User: An aspartate sits in a loop of my target, a DUF2190 family protein, beside strands bearing hydrophobic side chains. How does this antibody Fv meet that site?

Target: MPERRITVAKNYVEDGKTIEIVATTSLKSGDLVQVGDMFAVAVTDIAAGSAGTGIAEGVFSIPKLTTEDIAVGKKVYLKDNVVQTDATGSLPYVGVVWAPAANGDETVPVKING

Starting Fv: VH: QVQLVQSGAEVKKPGSSVKVSCKASGGSIRNSHVSWVRQAPGQGLEWMGWILSMIDMTNYAQKFQGRVIITADESSNTAYMELNSLKSEDTAVYYCAKDPGLRARLRDPDDHDALDIWGQGTMVTVSS VL: DIVLTQTPLSLPVSLGDQASISCRSSQSDPLDDSGDSFHWYLQKPGQSPKLLIYKASNRFSGVPDRFSGSGSGTDFTLKISRVEAEDLGVYFCSQSDLGKRWTFGAGTKLELK

Structure prediction before any mutation:
């Protein structure tokens, strides 16, 4: 009887699409939240001190520094509740730009954790 | 804008199952909580559950736990609600409805989680 | 589970009257007292419910300004300053339990005397 061949490596754990968020302050559904060195999007509201589900992948329209032109593939970092390409000051890495955004645009598509 | 169109009316016998479809057009439902809400004749609205198909996550009302299965087919942009072990008291109009969807936001106060788009409803009649 | 109690269940009016509908929640939103999880819907005869007021006090797109919502904590009110014929129907309040579950009130039927 042939062994069932699994296409997944023996050290596989999971797809990595979601992560647990432990809220230090209350979170609303849809909030972009830093989890260590990465980001997640809260699926539901999460009370302070409680855990909930966060989406750890995907492309989202995220507020950007309006004065920047940003090309596809650029890394972006969080500052003052928007993303920008300048990482000066050890800013948190959010992800990679998935489509261009122009000077004057309020948002940019970002693949989080890309 | 997104529109939700449901499958047609159904007549079922007690003990059987029904599966109602909810097809979206004009936008993806992938990042939205798509709820199912029913209304028995002359009665109020009763929430049954939702699906977030982006991560294949469901939540069900306790009353329907074990009898309801909510699924989605992302390739057809369609959500489904299956209700098993039907009884006469399951006779109702079944609605799908969705919220605006998840956004990776940095505390935008204009966001809300209300069910702002509703399907037309599907009458399910359970009679012997 | 959250229980929403609407009063009155039936509200007979004449056109042009002011109308007031109350909804009381069995528990406040643990994250916010301002009513962010609290909404109002109108179902006209033979139609699907439609969103009327979201987050306690915000009129949804296309909703006339004669509709106003207020409240916080566990007590919420919907007011119509001058009832018109198109306003007749059943009004439902709703509350989300942290986005995990939804509860609706029993409804208030606004009808002509």
């Amino acid at each position: 009887m042939p062994e069932r061949r699994i296409t997944v490596a023996k050290n596989y754990v999971e797809d990595g699409k979601t992560i647990e968020i432990v809220a230090t302050t209350s979170l609303k559904s849809g909030d972009l939240v830093q989890v260590g060195d990465m980001f997640a999007v809260a699926v539901t509201d999460i009370a302070a001190g409680s855990a909930g589900t966060g989406i750890a992948e995907g492309v989202f329209s995220i507020p950007k520094l309006t004065t920047e032109d940003i090309a596809v593939g650029k890394k972006v970092y969080l500052k003052d509740n928007v993303v920008q390409t300048d990482a000066t000051g050890s800013l948190p890495y959010v992800g990679v730009v998935w489509a261009p955004a122009a000077n004057g645009d309020e948002t940019v598509p970002v693949k989080i954790n890309g | 804008q997104v529109q939700l169109v449901q499958s047609g009316a159904e007549v079922k016998k007690p003990g059987s199952s029904v599966k109602v479809s909810c097809k979206a057009s004009g936008g993806s439902i992938r990042n939205s909580h798509v709820s199912w809400v029913r209304q028995a004749p002359g009665q109020g609205l009763e929430w049954m559950g939702w699906i977030l198909s982006m991560i294949d996550m469901t939540n069900y009302a306790q009353k329907f736990q074990g009898r309801v299965i909510i699924t989605a087919d992302e390739s057809s942009n369609t959500a489904y609600m299956e209700l098993n072990s039907l009884k006469s008291e399951d006779t109702a109009v079944y609605y799908c409805a969705k919220d605006p969807g998840l956004r990776a936001r940095l505390r935008d106060p204009d966001d809300h989680d209300a069910l702002d788009i509703w399907g037309q409803g599907t009458m399910v009649t359970v009679s012997s | 589970d959250i229980v929403l109690t609407q009063t009155p269940l039936s509200l007979p009016v004449s056109l042009g009257d002011q109308a007031s509908i109350s909804c009381r929640s069995s528990q406040s939103d643990p994250l916010d007292d301002s009513g962010d999880s609290f909404h109002w819907y109108l179902q006209k005869p033979g139609q699907s419910p439609k969103l009327l007021i979201y987050k306690a006090s915000n009129r949804f797109s296309g909703v006339p300004d004669r509709f106003s919502g207020s409240g916080s904590g566990t007590d919420f009110t919907l007011k119509i300053s001058r009832v018109e014929a198109e306003d007749l129907g059943v009004y439902f309040c709703s509350q989300s339990d942290l986005g995990k579950r939804w509860t609706f009130g029993a409804g208030t039927k606004l009808e002509l005397k």

Reply: All structures here are computed, and each substitution's effect is inferred from a prediction of the interface, not measured. With each chain numbered sequentially, VL meets that aspartate, target D45, and nearby K28. VH covers target L32, V43, I55 and F60, while its CDR-H3 pairs with the backbone around target D31. This Fv is our initial template, meaning the best design so far.

User: Is L to R at VL position 31 a predicted gain, loss or neutral for binding?

Reply: A large loss. The leucine rests against target K28, D45 and A47, whereas the variant has no reliable placement. That nonpolar packing may be hard to replace with a charged side chain.

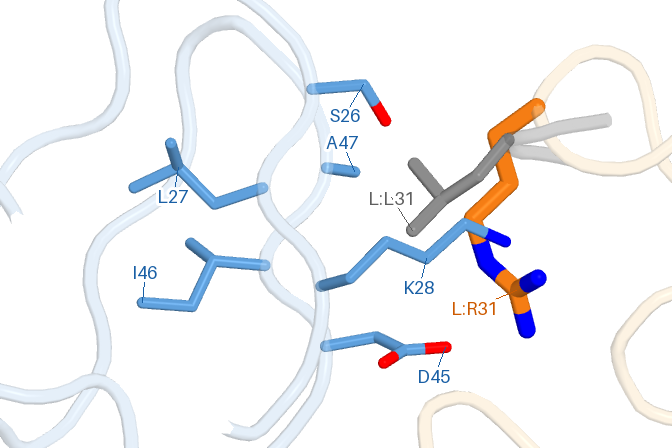
L to R at VL position 31 near target K28, D45 and A47, with the old side chain gray, the new orange and target residues blue. Here and below, any dashes link polar atoms that lie close in one sampled model; the text goes by what most predictions agree on, which may be fewer bonds.

User: Does A to S at VH position 104 improve predicted binding over the template?

Reply: No, it declines sharply. The alanine nestles among target L32, F60 and I62, and with serine the docking becomes uncertain. A hydroxyl is probably costly to bury in this hydrophobic patch.

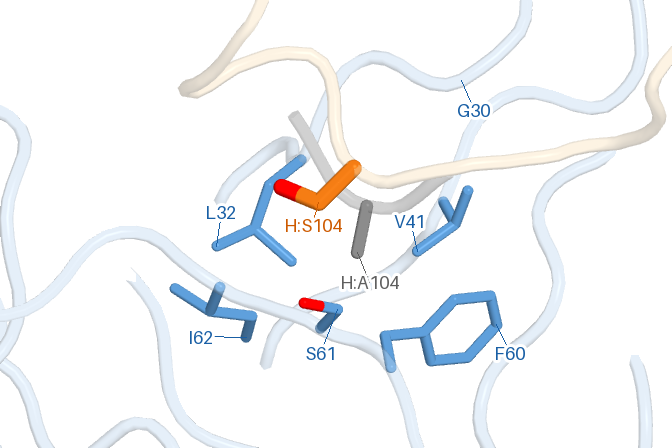
A to S at VH position 104 near target L32, F60 and I62.

User: Rate R to Y at VH position 105, L to G at VH 106, L to F at VL 98 and K to Y at VL 100: helps, hurts or neutral?

Reply: Hurts badly, by prediction. In the template, VH R105 bonds to the target backbone and D31, VH L106 touches target L32, L78 and N81, and the VL pair meets target T44 and D45. No dependable complex emerges, and the blame cannot be divided.

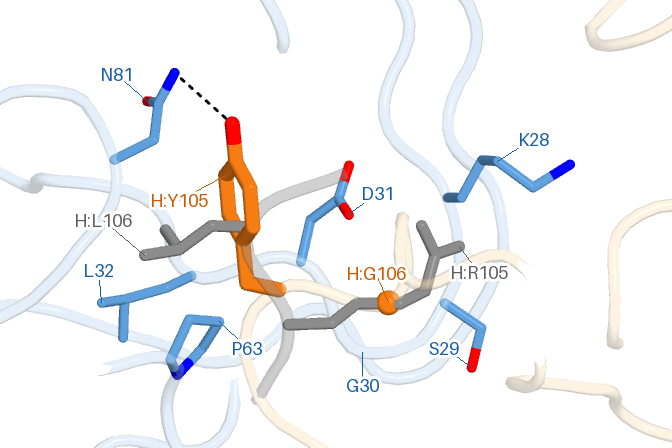
R to Y at VH position 105 and L to G at 106 near target D31, L32 and N81.

User: Label H to F at VH position 33 with D to R at VL 32: gain, loss or neutral?

Reply: A predicted gain, and this becomes the template. VH F33 trades a hydrogen bond to the backbone of target V43 for packing against that valine. VL D32 only grazes target K28, while arginine lies against it and forms a salt bridge with target D45. Either substitution could be responsible.

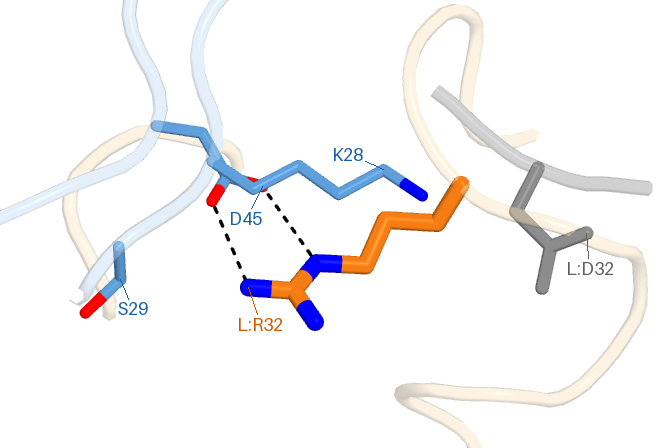
D to R at VL position 32 near target K28 and D45, with the old binder overlaid on the new pose.

User: Does predicted binding improve with L to V at VH position 102, R to Y at VH 105 and 107, and R to E at VL 32?

Reply: No, it declines. VH Y105 loses the salt bridge to target D31 and the backbone bond to target L32. VL E32 pairs with target K28 instead of D45, VH V102 shifts from target V41 to I55, and VH Y107 makes no lasting contact. The lost bonds plausibly matter, but no substitution is isolated.

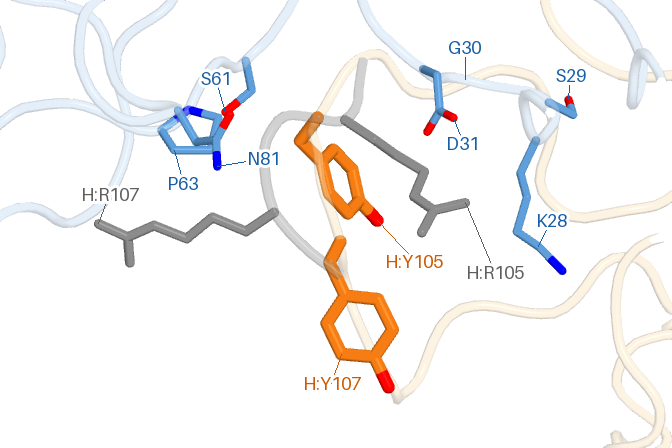
R to Y at VH positions 105 and 107 near target G30, D31 and P63.

User: How do you rate F to G at VH position 33 with R to Q at VH 107?

Reply: The pair is predicted to hurt greatly, leaving no trustworthy pose. Glycine removes the ring covering target V43, while VH R107 only skims target P63, N81 and V82. The missing ring is the likelier cause, though that is an inference.

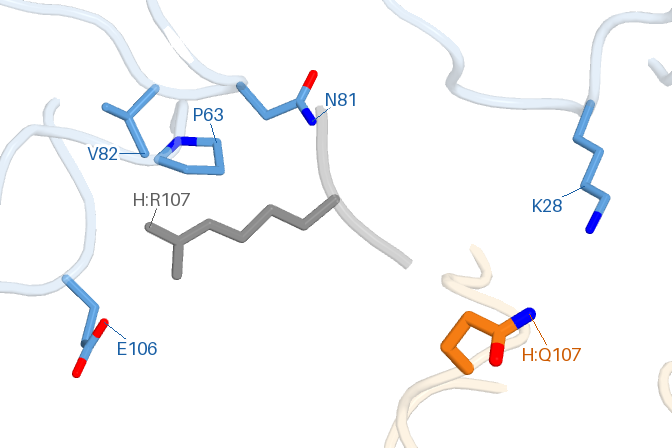
R to Q at VH position 107 near target P63, N81 and V82, with the variant overlaid on the template's pose.

User: Gain, loss or neutral for M to A at VH position 54, A to P at VH 104, L to M at VH 106 and L to R at VL 31?

Reply: A large predicted loss. VH A54 lets go of target I55 and F60, and VH M106 loses leucine's contacts with target L32, I62, L78 and V82. VH P104 still meets target F60, but its neighbor's backbone bond to target L32 disappears. A new salt bridge from VL R31 to target D45 apparently cannot compensate.

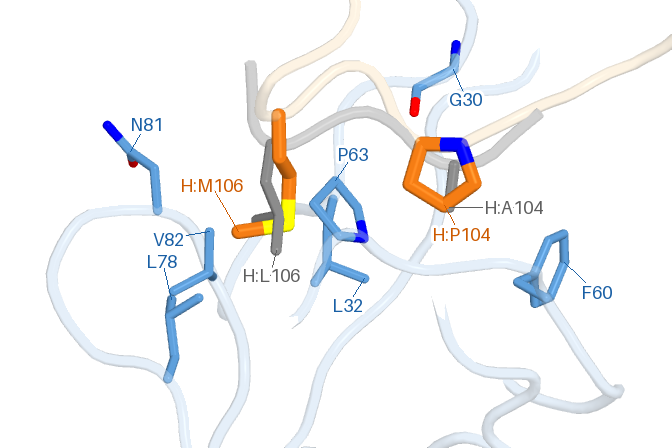
L to M at VH position 106 and A to P at 104 near target L32, F60 and L78.

User: Compared with the template, does D to N at VL position 29 improve binding?

Reply: Yes, predicted binding improves, and the substitution is carried forward. The aspartate sits close to target D45, negative against negative. Asparagine, similar in size but neutral, only brushes it, so relief of repulsion is the likely benefit.

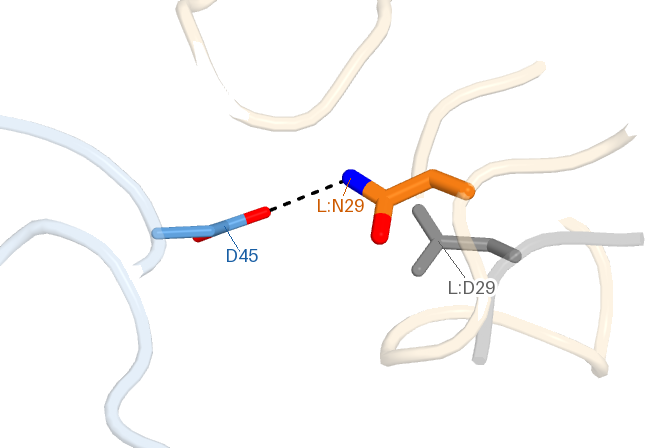
D to N at VL position 29 beside target D45.

User: Rate I to L at VH position 55 with G to W at VL 99.

Reply: It hurts severely in the prediction. VH L55 touches target T18 and I55 just as isoleucine does, and VL W99, like glycine, hardly reaches target T44. The contacts do not explain this result.

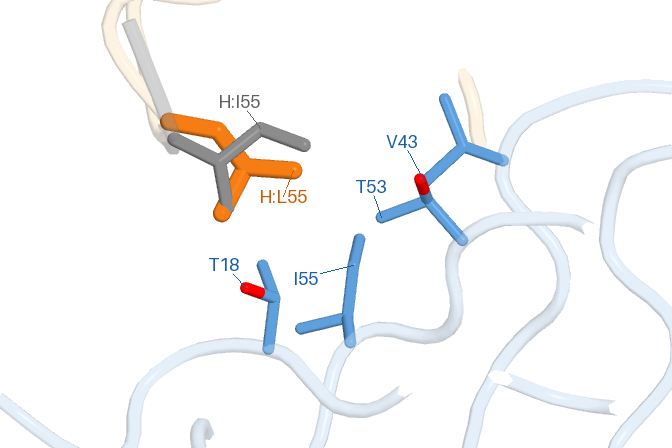
I to L at VH position 55 near target T18 and I55.

User: What label fits L to V at VH position 102 alone?

Reply: A large predicted loss. The side chain moves from target V41 to I55. Meanwhile VH R105 loses its salt bridge to target D31 and backbone bond to target L32, and VH L106 leaves target I62. The shorter, beta-branched valine may unsettle the whole loop.

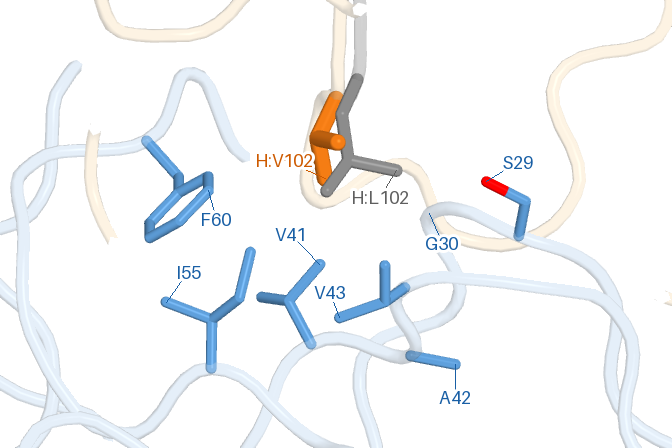
L to V at VH position 102 near target V41 and I55.

User: Is binding improved by R to S at VH position 30, together with S to L at VL 96, L to S at VL 98 and G to N at VL 99?

Reply: Yes, modelled binding improves, and all four enter the template. VH 30 and VL 96 have no stable target contact before or after. VL S98 keeps the backbone bond to target D45, and VL N99 still only grazes target T44. VL K100 gains packing on that threonine while contacts with target V41 and S26 lapse, so the cause is unclear.

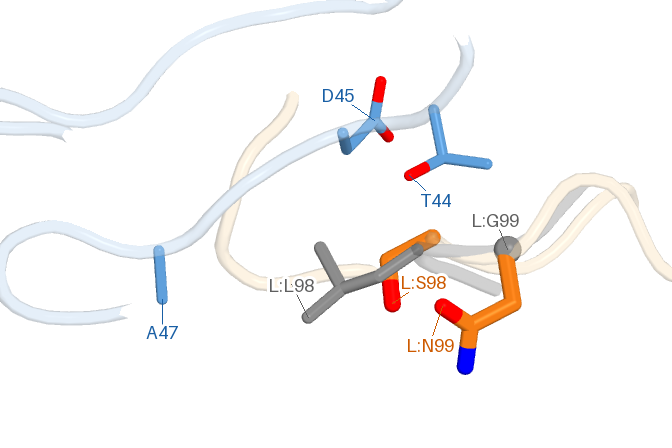
L to S at VL position 98 and G to N at 99 near target T44 and D45.

User: Does P to D at VH position 109 help, hurt or neither?

Reply: It is predicted to be neutral, so the template stays. Neither residue steadily engages the target, which may explain why the added charge is tolerated.

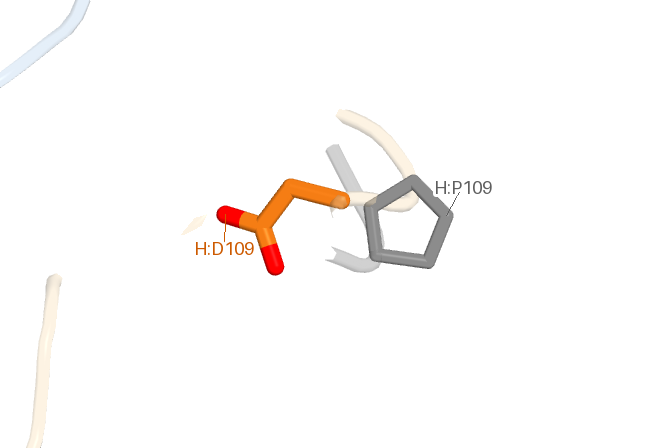
P to D at VH position 109, with no target residue close enough to draw.

User: Label S to L at VL position 98 with N to G at VL 99.

Reply: A predicted loss. The backbone bond to target D45 survives, but VL K100 leaves target T44, and contacts gained elsewhere seem not to make up for it. This reversal supports VL S98 and N99 as a pair, perhaps because they position the neighboring lysine.

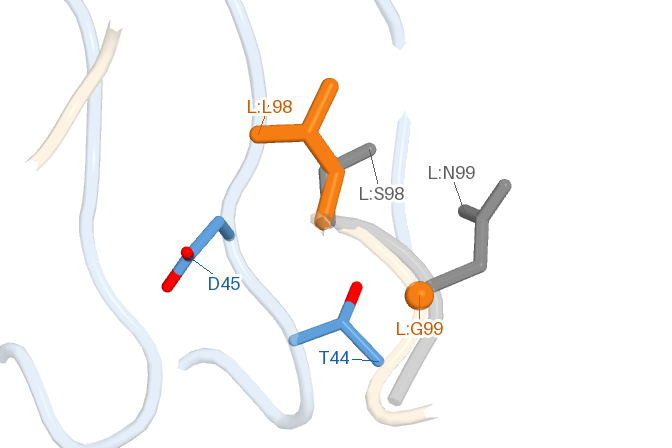
S to L at VL position 98 and N to G at 99 near target T44 and D45.

User: Does S to T at VH position 28 improve on the template?

Reply: No, predicted binding is on a par, and serine stays. Neither side chain has a lasting target contact, so the extra methyl group seems to have nothing to cover.

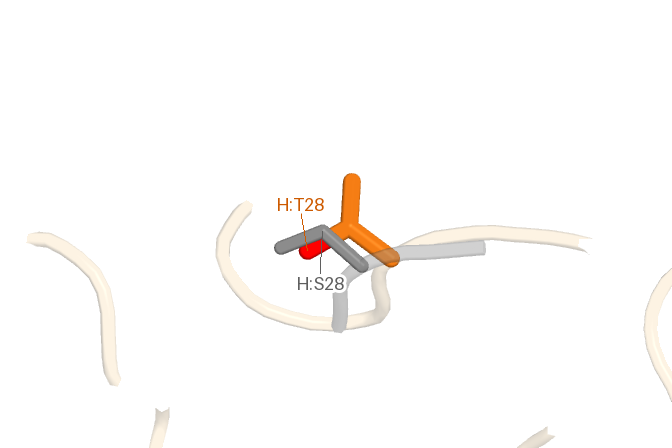
S to T at VH position 28, with no target residue close enough to draw.

User: Rate L to V at VH position 52.

Reply: Neutral in the prediction, so leucine remains. In this template it only brushes target V43 and I55, and losing so light a touch appears to cost little.

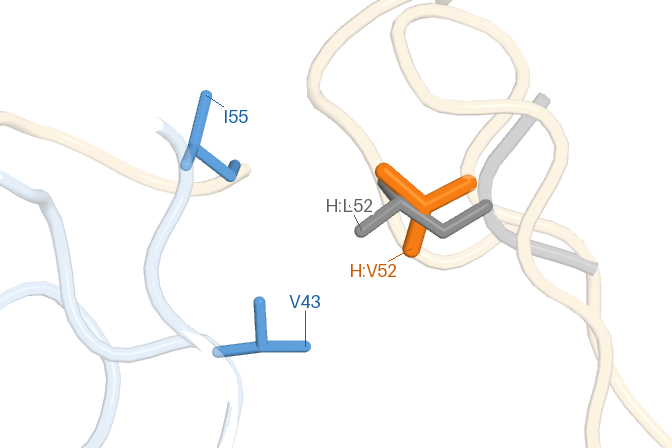
L to V at VH position 52 near target V43 and I55.

User: Gain, loss or neutral for R to D at VL position 32 with S to L at VL 98?

Reply: A predicted loss. VL D32 gives up the packing on target K28 and the salt bridge to target D45, and VL N29 loses a hydrogen bond to that same aspartate. VL L98 retains the backbone bond. The charge reversal is the natural suspect, though it is not tested alone.

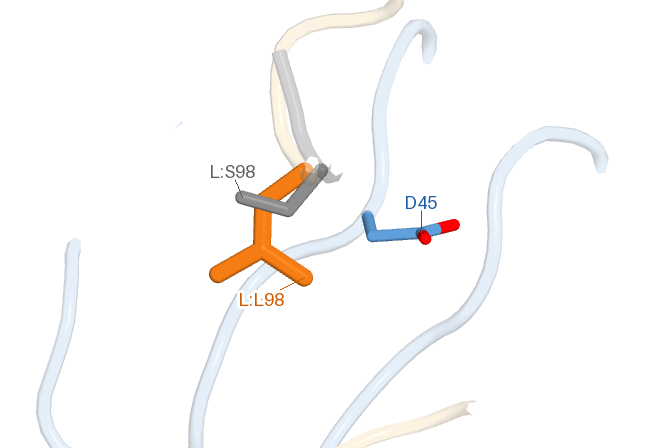
S to L at VL position 98 beside target D45.

User: Which design is best overall, and what does this target want?

Reply: The current template, which is predicted to bind far better than the start. It carries S30 and F33 in VH, and N29, R32, L96, S98 and N99 in VL.

Final Fv: VH: QVQLVQSGAEVKKPGSSVKVSCKASGGSISNSFVSWVRQAPGQGLEWMGWILSMIDMTNYAQKFQGRVIITADESSNTAYMELNSLKSEDTAVYYCAKDPGLRARLRDPDDHDALDIWGQGTMVTVSS VL: DIVLTQTPLSLPVSLGDQASISCRSSQSNPLRDSGDSFHWYLQKPGQSPKLLIYKASNRFSGVPDRFSGSGSGTDFTLKISRVEAEDLGVYFCSQLDSNKRWTFGAGTKLELK

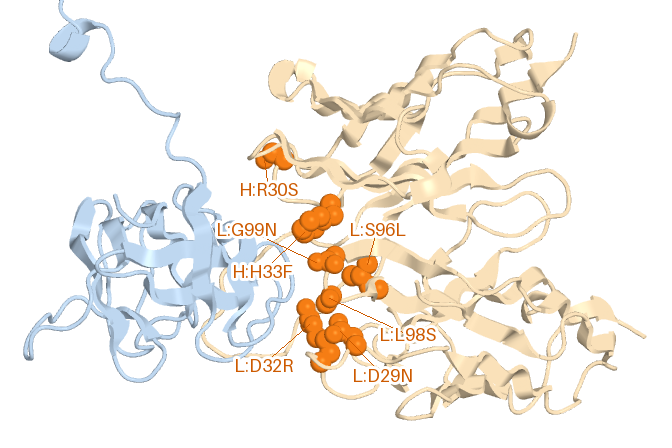
The whole final complex, with the target pale blue, the binder pale orange and side chains that differ from the start as orange spheres.

Around target D45, the predictions favor a positive residue at VL 32, a neutral amide at VL 29, leucine at VL 31 and a backbone hydrogen bond from VL 98. VL S98 and N99 are favored together, with VL K100 lying against target T44.

On the strands, they favor nonpolar side chains: VH F33 and M57 over target V43, and VH M54 and I55 against target I55. In CDR-H3, small VH A104 fits against target L32, F60 and I62, VH R105 pairs with target D31 and the nearby backbone, and VH L106 reaches target L78 and V82. Several of these preferences rest on contacts or combined substitutions only.

The predictions disfavor negative charge beside target D45, serine at VH 104, arginine at VL 31 and variants that strip away hydrophobic packing. Even a conservative swap, such as valine for leucine at VH 102, is best avoided where it may disturb the pairing of CDR-H3 with the target backbone.